# Antibody Fv variants against a Pseudomonadota heme-binding protein

The target is a heme-binding protein from Pseudomonadota, possibly one domain of a larger protein. Its site is largely helical, with adjoining strand and loop residues, and mixes hydrophobic and charged side chains.

Target sequence: MMTLTLEQARRAVDCALELADTRYTQRPLSAAVCDAHGELLSFARMDNAKLLTIELTQRKARTSSRLGCTTQAFLQRLQKESLDISYFADPRFTALPGGVPILHNGKCLGAVAVGGLSAQEDHDAAMAVAECLLKEIAE

Starting Fv: VH: QVQLVQSGAEVKKPGSSVKVSCKASGGNFLYSLFSWVRQAPGQGLEWMGGIYPVDGVTNYAQKFQGRVTITADESSAYMELSSLRSEDTAVYYCATFKEGADGGADNYWGQGTLVTVSS VL: DIQMTQSPSTLSASVGDRVTITCRASQNIFDYLAWYQQKPGKAPNLLIYKASNLQTGVPSRFSGSGSGTEFTLTISSLQPDDLATYYCQQLLFGLTFGQGTKVEVK

The two are predicted to dock like this:
């Protein structure tokens, strides 16, 4: 079974930092990559990123990996089905957008996450990071 | 070579629905935002909505909320517009709007699909 | 939705003229603004992304400036090939376009 490597996770975090520089200038962010178990492989925060994003971004990646869906989709599910996040029995889950699973050949290999921008921007940035990582895996 | 290829032209009656398809090739589009943009004859570009294939999460322009449904699979997106009126006559484009990590832009457009709504 | 207002709607200019097109957003969109050129019968072609960055292959006579709510596309010396309709697009969310500016030969 294919698994994400530390090298791949570090390059994905680097991709997120490059997006911050090129797309989201003057707005610092944090980035995280988790493996298929939802456990952290790599994390970085930019200078001046809000301290809240340290834990929150890691929780986005964990949640996305373990559920196999984006945290945006998870948020919509909680709202549509009137569910409380505590029902999922993981105190380290979050439904804030910005977590995106790495799906390859129908399997979730892990997840990437971005925090520190607006909710929509975190989601969009994480999508771009996931694409960056997937291109390297597909080689 | 990245390509977005759309389904063919359609002629529809008022009150009916139309579904236009868009197939992407030459890359992986699971994490791309597929958008639908229309242009009525002699008019400007109008964004209708978009979808990420990976999670099926959609965002619709307020003008089309309730009449448009966008769906996707791994490499294709579909747009269905209901309760058609003559003013819905337009060329419908699918497009992806994304930015690479190096600051370049990957902007891809389909060839367009003419939808004509007439009595 | 974020509204984009473009001016002028039509612009007549001579070859060699400096042409300026303005786009205003209804709210702060930072620098999340693209400019497109569209010729009849064709899909739009990207000129400028992120308000001021020239897309690969676009002539250097095109430039973009602005941030926040007000943006400008400039053609320093109009060429015959530049006769087209130009659109701005915000990319913060909702991805809305301005109504377009048609550039014609005087």

Heavy and light chain residues carry the prefixes H: and L:, and target residues have none. Numbering is sequential along each chain. All structures and binding outcomes here are computed, not measured.

At the start, H:Y31 lies against V100, M127, A130, E131 and L134 and hydrogen bonds to the backbone of P101 and L103. H:K98 pairs with E131, H:E99 pairs with R23, and L:Y32 reaches Y24, R27 and E121. Each candidate is compared with the parent sequence, the best design up to that point.

## L:L92G

The L:L92G variant is predicted to bind about as strongly as the parent sequence. The CDR-L3 leucine rests against E121, which glycine only grazes, so this contact appears to contribute little. The parent sequence stays.

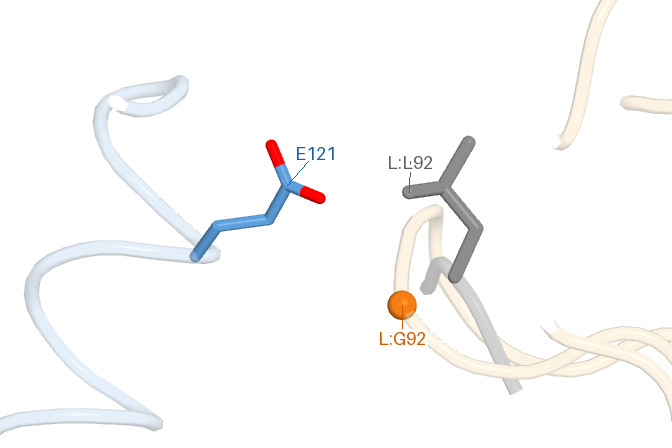
L:L92G beside E121, with the old side chain in gray, the new in orange and target residues in blue. Only one of the repeated predictions is pictured each time, with dashes for its possible hydrogen bonds; only those that persist from model to model count as bonds in the text.

## H:G103A

With H:G103A in place, the binder is predicted to fall far below the parent sequence. This CDR-H3 glycine only brushes T22, yet the alanine variant cannot be placed reliably on the target. The loop may need a backbone conformation open to glycine, or lack room for a methyl group. Glycine is retained.

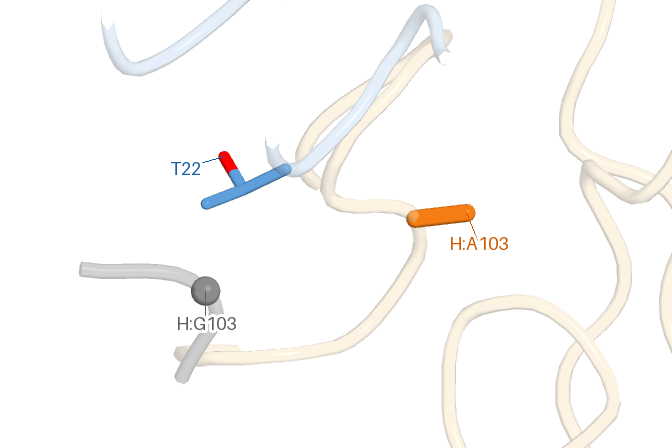
H:G103A near T22, overlaid on the parent pose.

## H:N28V/H:Y31W/H:K98R/H:G100L

H:N28V/H:Y31W/H:K98R/H:G100L likely disfavors complex formation strongly, and is dropped. No dependable binding mode emerges. In the parent sequence, H:N28 touches L134, H:Y31 fills the patch around M127, H:K98 pairs with E131 and H:G100 skims L19. Larger side chains may crowd this surface, but no single substitution can be blamed.

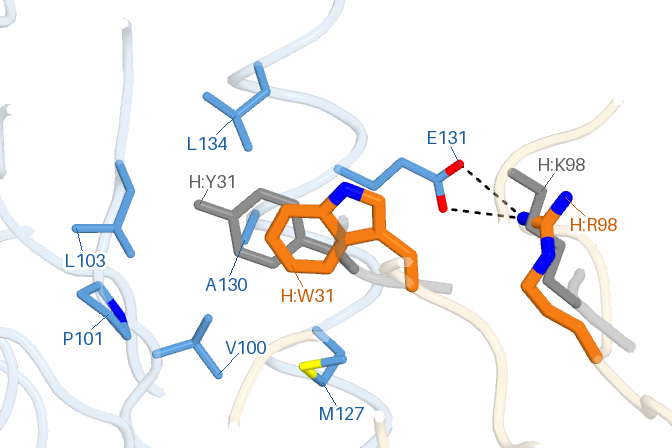
H:Y31W and H:K98R with V100, P101, L103, M127, A130, E131 and L134.

## H:Y31F/H:D55I/H:G100P/H:A101I

The H:Y31F/H:D55I/H:G100P/H:A101I variant is expected to bind far less strongly than the parent sequence, and is discarded. Its position on the target is uncertain. Phenylalanine lacks the hydroxyl of H:Y31, and isoleucine cannot reproduce the H:D55 hydrogen bond to T70. Proline and a larger neighbor could also distort CDR-H3 near L19.

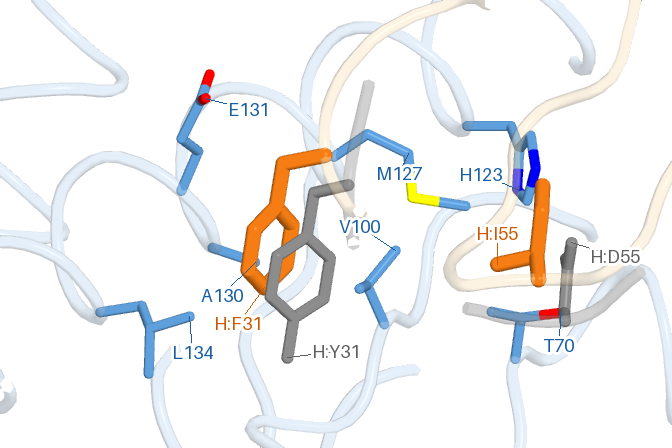
H:Y31F and H:D55I overlaid on the parent pose, near T70, V100, M127 and E131.

## H:L30F/H:D55T/H:E99W/L:L92F

With H:L30F/H:D55T/H:E99W/L:L92F, the binder is predicted to underperform the parent sequence badly. The complex does not settle into a credible arrangement. Aromatic rings replace the side chains meeting L103, R23 and E121, removing the R23 salt bridge, while the partner of T70 also changes. Added bulk is one possible cause. The parent sequence stands.

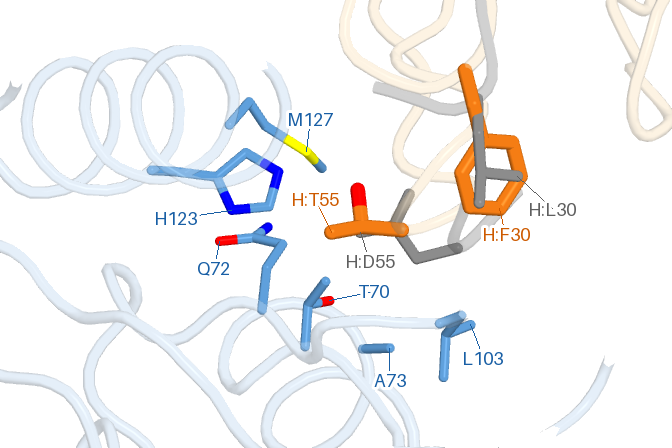
H:D55T and H:L30F overlaid on the parent pose, near T70, A73, L103 and M127.

## H:A101V

H:A101V likely favors complex formation, and becomes the parent sequence. Alanine at this CDR-H3 position makes only glancing contact with C15, E18, L19 and T22, whereas valine sits firmly against C15. A modestly larger hydrophobic group seems to fill space along this helix.

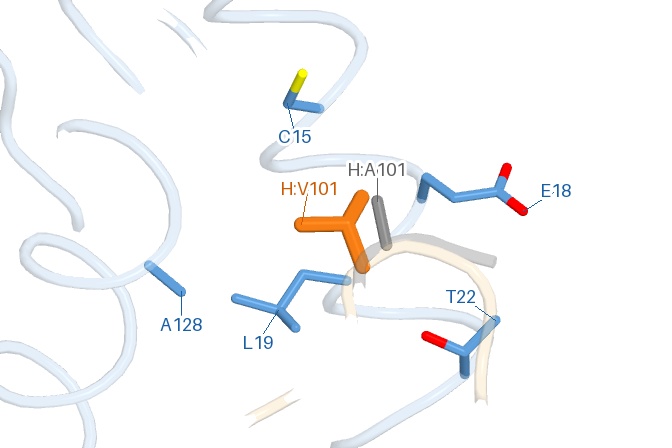
H:A101V among C15, E18, L19, T22 and A128.

## H:E99Y/L:N53S/L:L91Q/L:F93W

The H:E99Y/L:N53S/L:L91Q/L:F93W variant is predicted to bind more strongly than the parent sequence, and replaces it. H:Y99 gives up the salt bridge but still lies against R23, whose guanidinium group can suit an aromatic neighbor. L:W93 keeps the contact with Q120, L:Q91 begins to brush R23, and L:S53 remains unengaged.

Elsewhere, H:L30 leaves L103, L:F30 leaves R27 and H:D55 loses a hydrogen bond to H123. These changes do not clearly explain the gain, which belongs to the whole set.

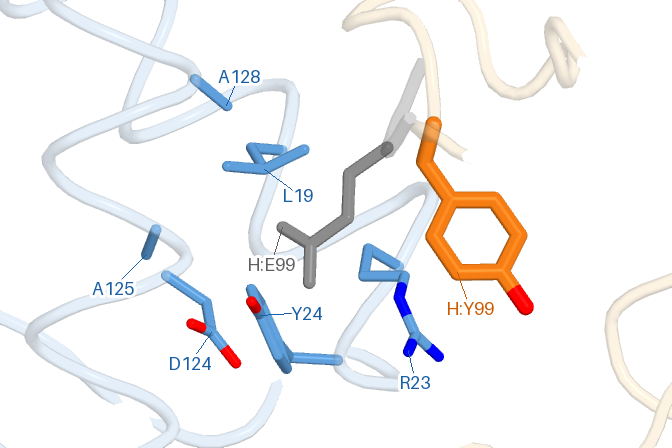
H:E99Y with L19, R23, Y24, D124, A125 and A128.

## H:S32K/H:Y52W/H:Y99I/L:Y32V

With H:S32K/H:Y52W/H:Y99I/L:Y32V, the binder is expected to underperform the parent sequence. H:K32 adds a salt bridge to E131, and H:I99 keeps contact with R23 while bonding to it through its backbone. However, H:W52 covers H123, D124 and M127 without the tyrosine's hydrogen bond to D124. L:V32 loses the tyrosine's contact with Y24 and its bonds to R27 and E121.

The polar losses may outweigh the additions, which include H:V101 reaching L19. The set is dropped.

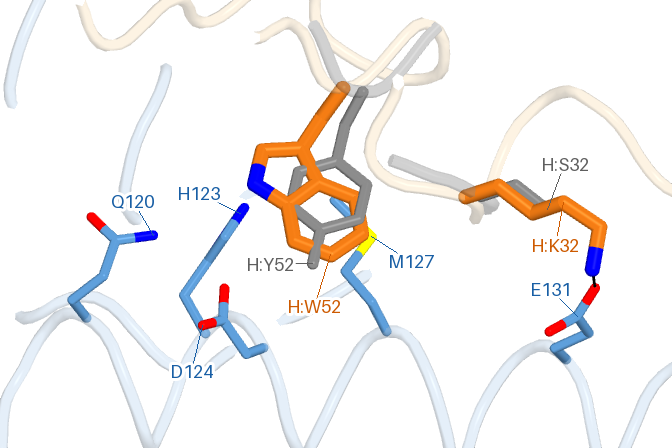
H:Y52W and H:S32K with Q120, H123, D124, M127 and E131.

## H:G100K/L:F30S

H:G100K/L:F30S likely favors complex formation, and is carried forward. H:K100 skims L19 and T22 just as glycine does, and neither L:F30 nor L:S30 holds a steady contact. The benefit may be indirect: L:D31 gains a salt bridge with R23 and L:K50 bonds to the T22 backbone, although L:Y32 leaves Y24.

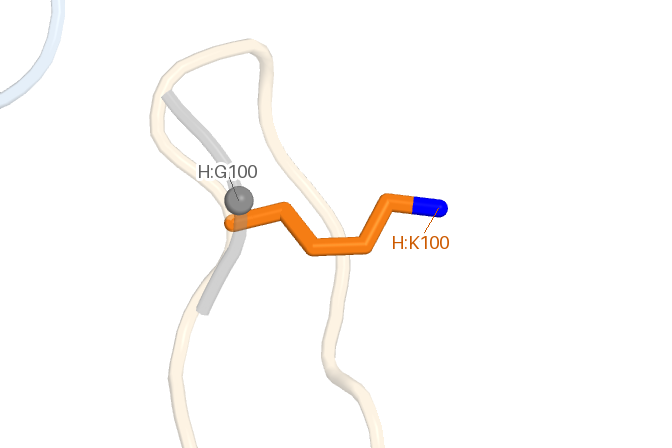
H:G100K, with no target residue close enough to be drawn.

## H:V57A/H:D106E/L:S52T/L:G94V

The H:V57A/H:D106E/L:S52T/L:G94V variant is computed to bind more strongly, and becomes the parent sequence. In CDR-H2, H:V57 meets Q72, A73 and Q76, while alanine keeps only A73. The other substituted positions make no lasting target contact before or after.

H:D55 now reaches C69 and the T70 backbone, and H:N59 bonds to Q76. Meanwhile H:Y52 loses H123 and D124, and H:V101 loses E18. The smaller side chain may let CDR-H2 settle closer, though its effect is not isolated.

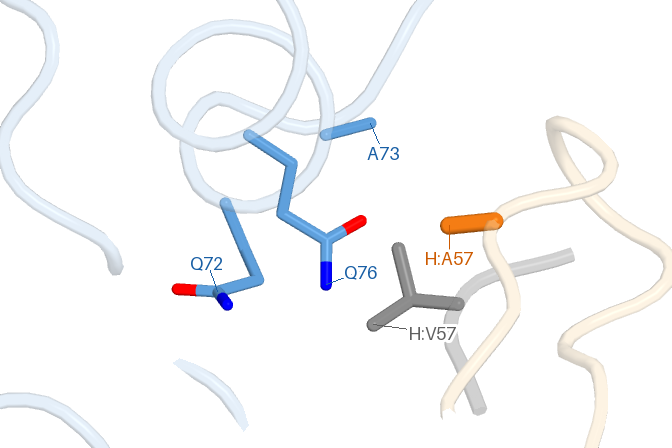
H:V57A beside Q72, A73 and Q76.

## H:Y52T/H:K98H/H:Y99Q/L:S53K

With H:Y52T/H:K98H/H:Y99Q/L:S53K, the binder is predicted to fall well short of the parent sequence. H:T52 hardly reaches M127, and H:H98, shorter than lysine and mostly neutral, loses the E131 salt bridge. L:K53 gives up the hydrogen bond to R23 that serine now makes. H:Q99 bonds to R23 and Y24 in place of the tyrosine's present contact with D124, which apparently does not compensate. Contacts from H:A57, H:N59 and L:Q91 also disappear, and the candidate is rejected.

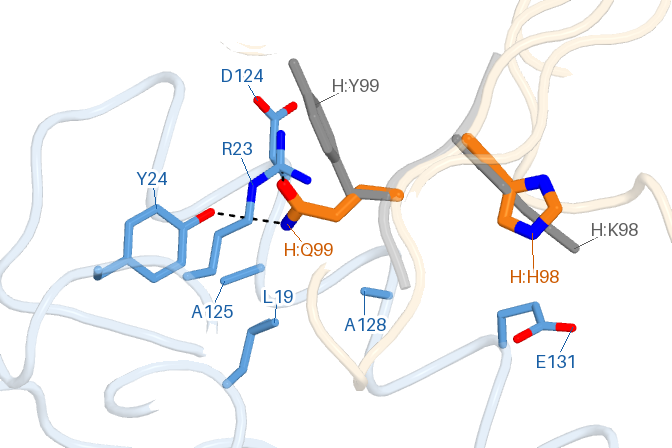
H:Y99Q and H:K98H with R23, Y24, D124, E131 and neighboring residues.

## H:Y31I/L:Y32W/L:S53G/L:L92F

H:Y31I/L:Y32W/L:S53G/L:L92F likely disfavors complex formation severely, and is not kept. No trustworthy complex is obtained. The set removes H:Y31 from its hydrophobic patch and replaces L:Y32, which now bonds to D124 and the backbone of Q120 and E121. It also deletes the serine hydroxyl facing R23 and enlarges the leucine beside Q120. Any of these could contribute.

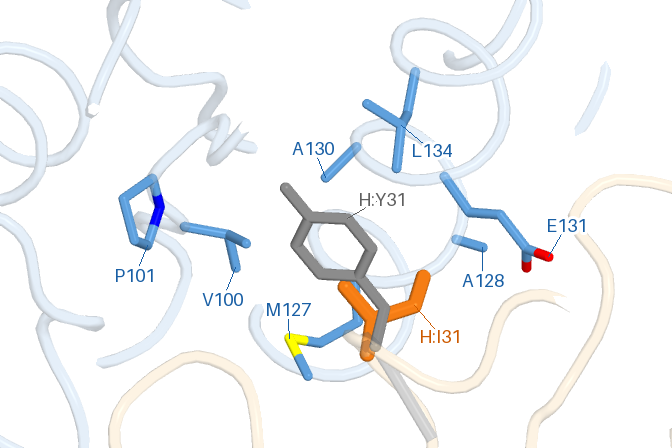
H:Y31I overlaid on the parent pose, near V100, P101, M127, E131 and L134.

## H:N28T/L:W93L

The H:N28T/L:W93L variant is predicted to bind about as strongly as the parent sequence, which stays. L:W93 spans Q72, P97, A119, Q120 and H123, whereas leucine holds no steady contact, and the L:Q91 bond to Q120 goes too. H:T28 gains a hydrogen bond to E131, which asparagine only brushes. Either that offsets the loss, or the tryptophan matters less than its footprint suggests.

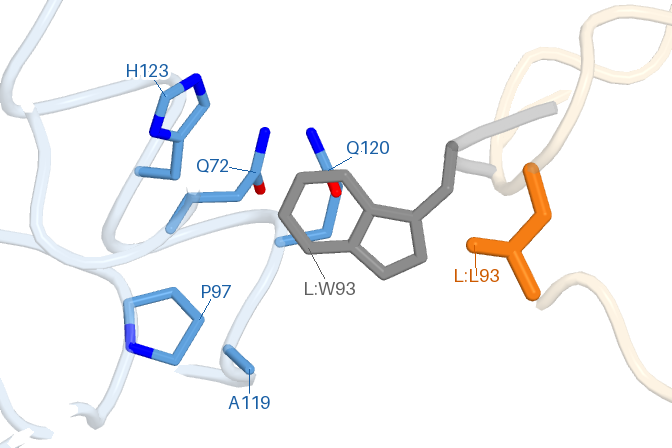
L:W93L with Q72, P97, A119, Q120 and H123.

## L:L92M

With L:L92M in place, the binder is expected to roughly match the parent sequence. Methionine touches Q120 more lightly than leucine, and L:W93 loses A119. As with the earlier glycine, weakening contact here seems to cost little. Leucine is retained.

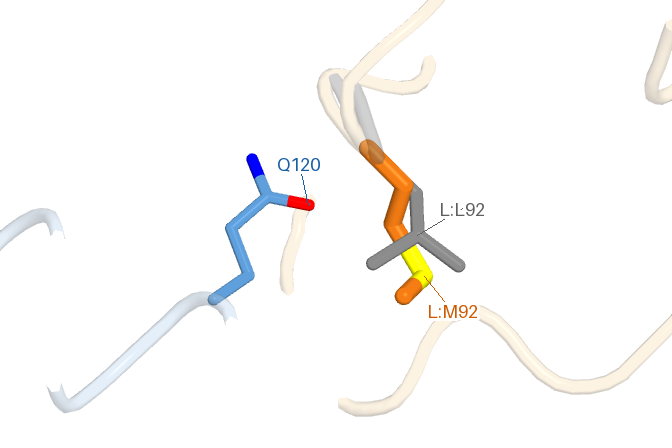
L:L92M beside Q120.

## L:D31N

L:D31N likely disfavors complex formation, and is not adopted. The CDR-L1 aspartate sits near the like charge of E121, so a neutral amide might seem helpful. However, asparagine makes no steady contact, the L:K50 salt bridge to E121 disappears, H:V54 leaves M127 and L:Q91 loses its bond to Q120. The aspartate may help position L:K50, although the contacts do not establish this.

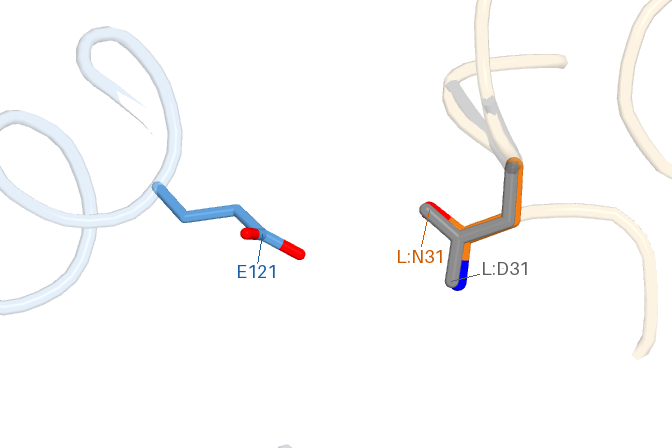
L:D31N near E121.

## Final design

The best design is the H:V57A/H:D106E/L:S52T/L:G94V candidate, which also carries H:A101V, H:E99Y/L:N53S/L:L91Q/L:F93W and H:G100K/L:F30S. It is predicted to bind far better than the starting Fv, with a confidently modelled interface.

Final sequence: VH: QVQLVQSGAEVKKPGSSVKVSCKASGGNFLYSLFSWVRQAPGQGLEWMGGIYPVDGATNYAQKFQGRVTITADESSAYMELSSLRSEDTAVYYCATFKYKVDGGAENYWGQGTLVTVSS VL: DIQMTQSPSTLSASVGDRVTITCRASQNISDYLAWYQQKPGKAPNLLIYKATSLQTGVPSRFSGSGSGTEFTLTISSLQPDDLATYYCQQQLWVLTFGQGTKVEVK

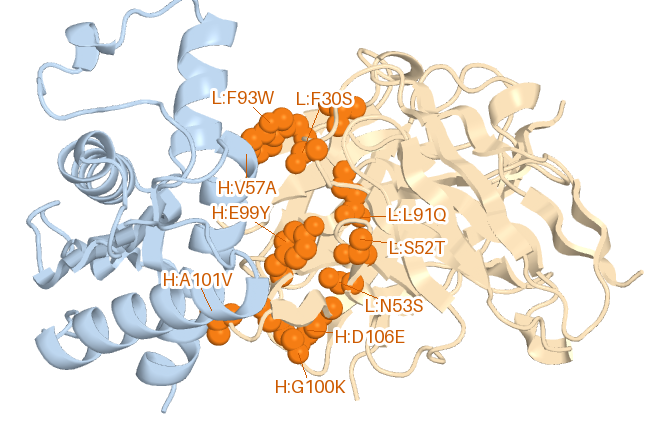
The final complex, with the target in pale blue, the binder in pale orange and side chains that differ from the start as orange spheres.

## What the target wants

The predictions favor tyrosine at H:31, covering the patch around V100, M127 and L134 while bonding to the strand backbone, and lysine at H:98 opposite E131. Valine at H:101 suits the hydrophobic surface of C15, A128, V129 and C132. In CDR-H2, H:Y52 covers M127, while a small H:A57 accompanies hydrogen bonds from H:D55 to T70 and H:N59 to Q76.

The polar side of the site is served by tyrosines at L:32 and H:99 near D124, L:K50 against E121, and hydroxyls from L:Y49 and L:S53 toward R23. L:W93 covers the surface around Q120 but may be replaceable, and L:92 tolerates glycine or methionine.

The predictions argue against replacing H:G103 with alanine or L:D31 with asparagine. Every candidate that alters H:Y31, H:Y52, H:D55, H:K98 or L:Y32 also fares worse, though always alongside other substitutions, so the case for each of these residues is less direct.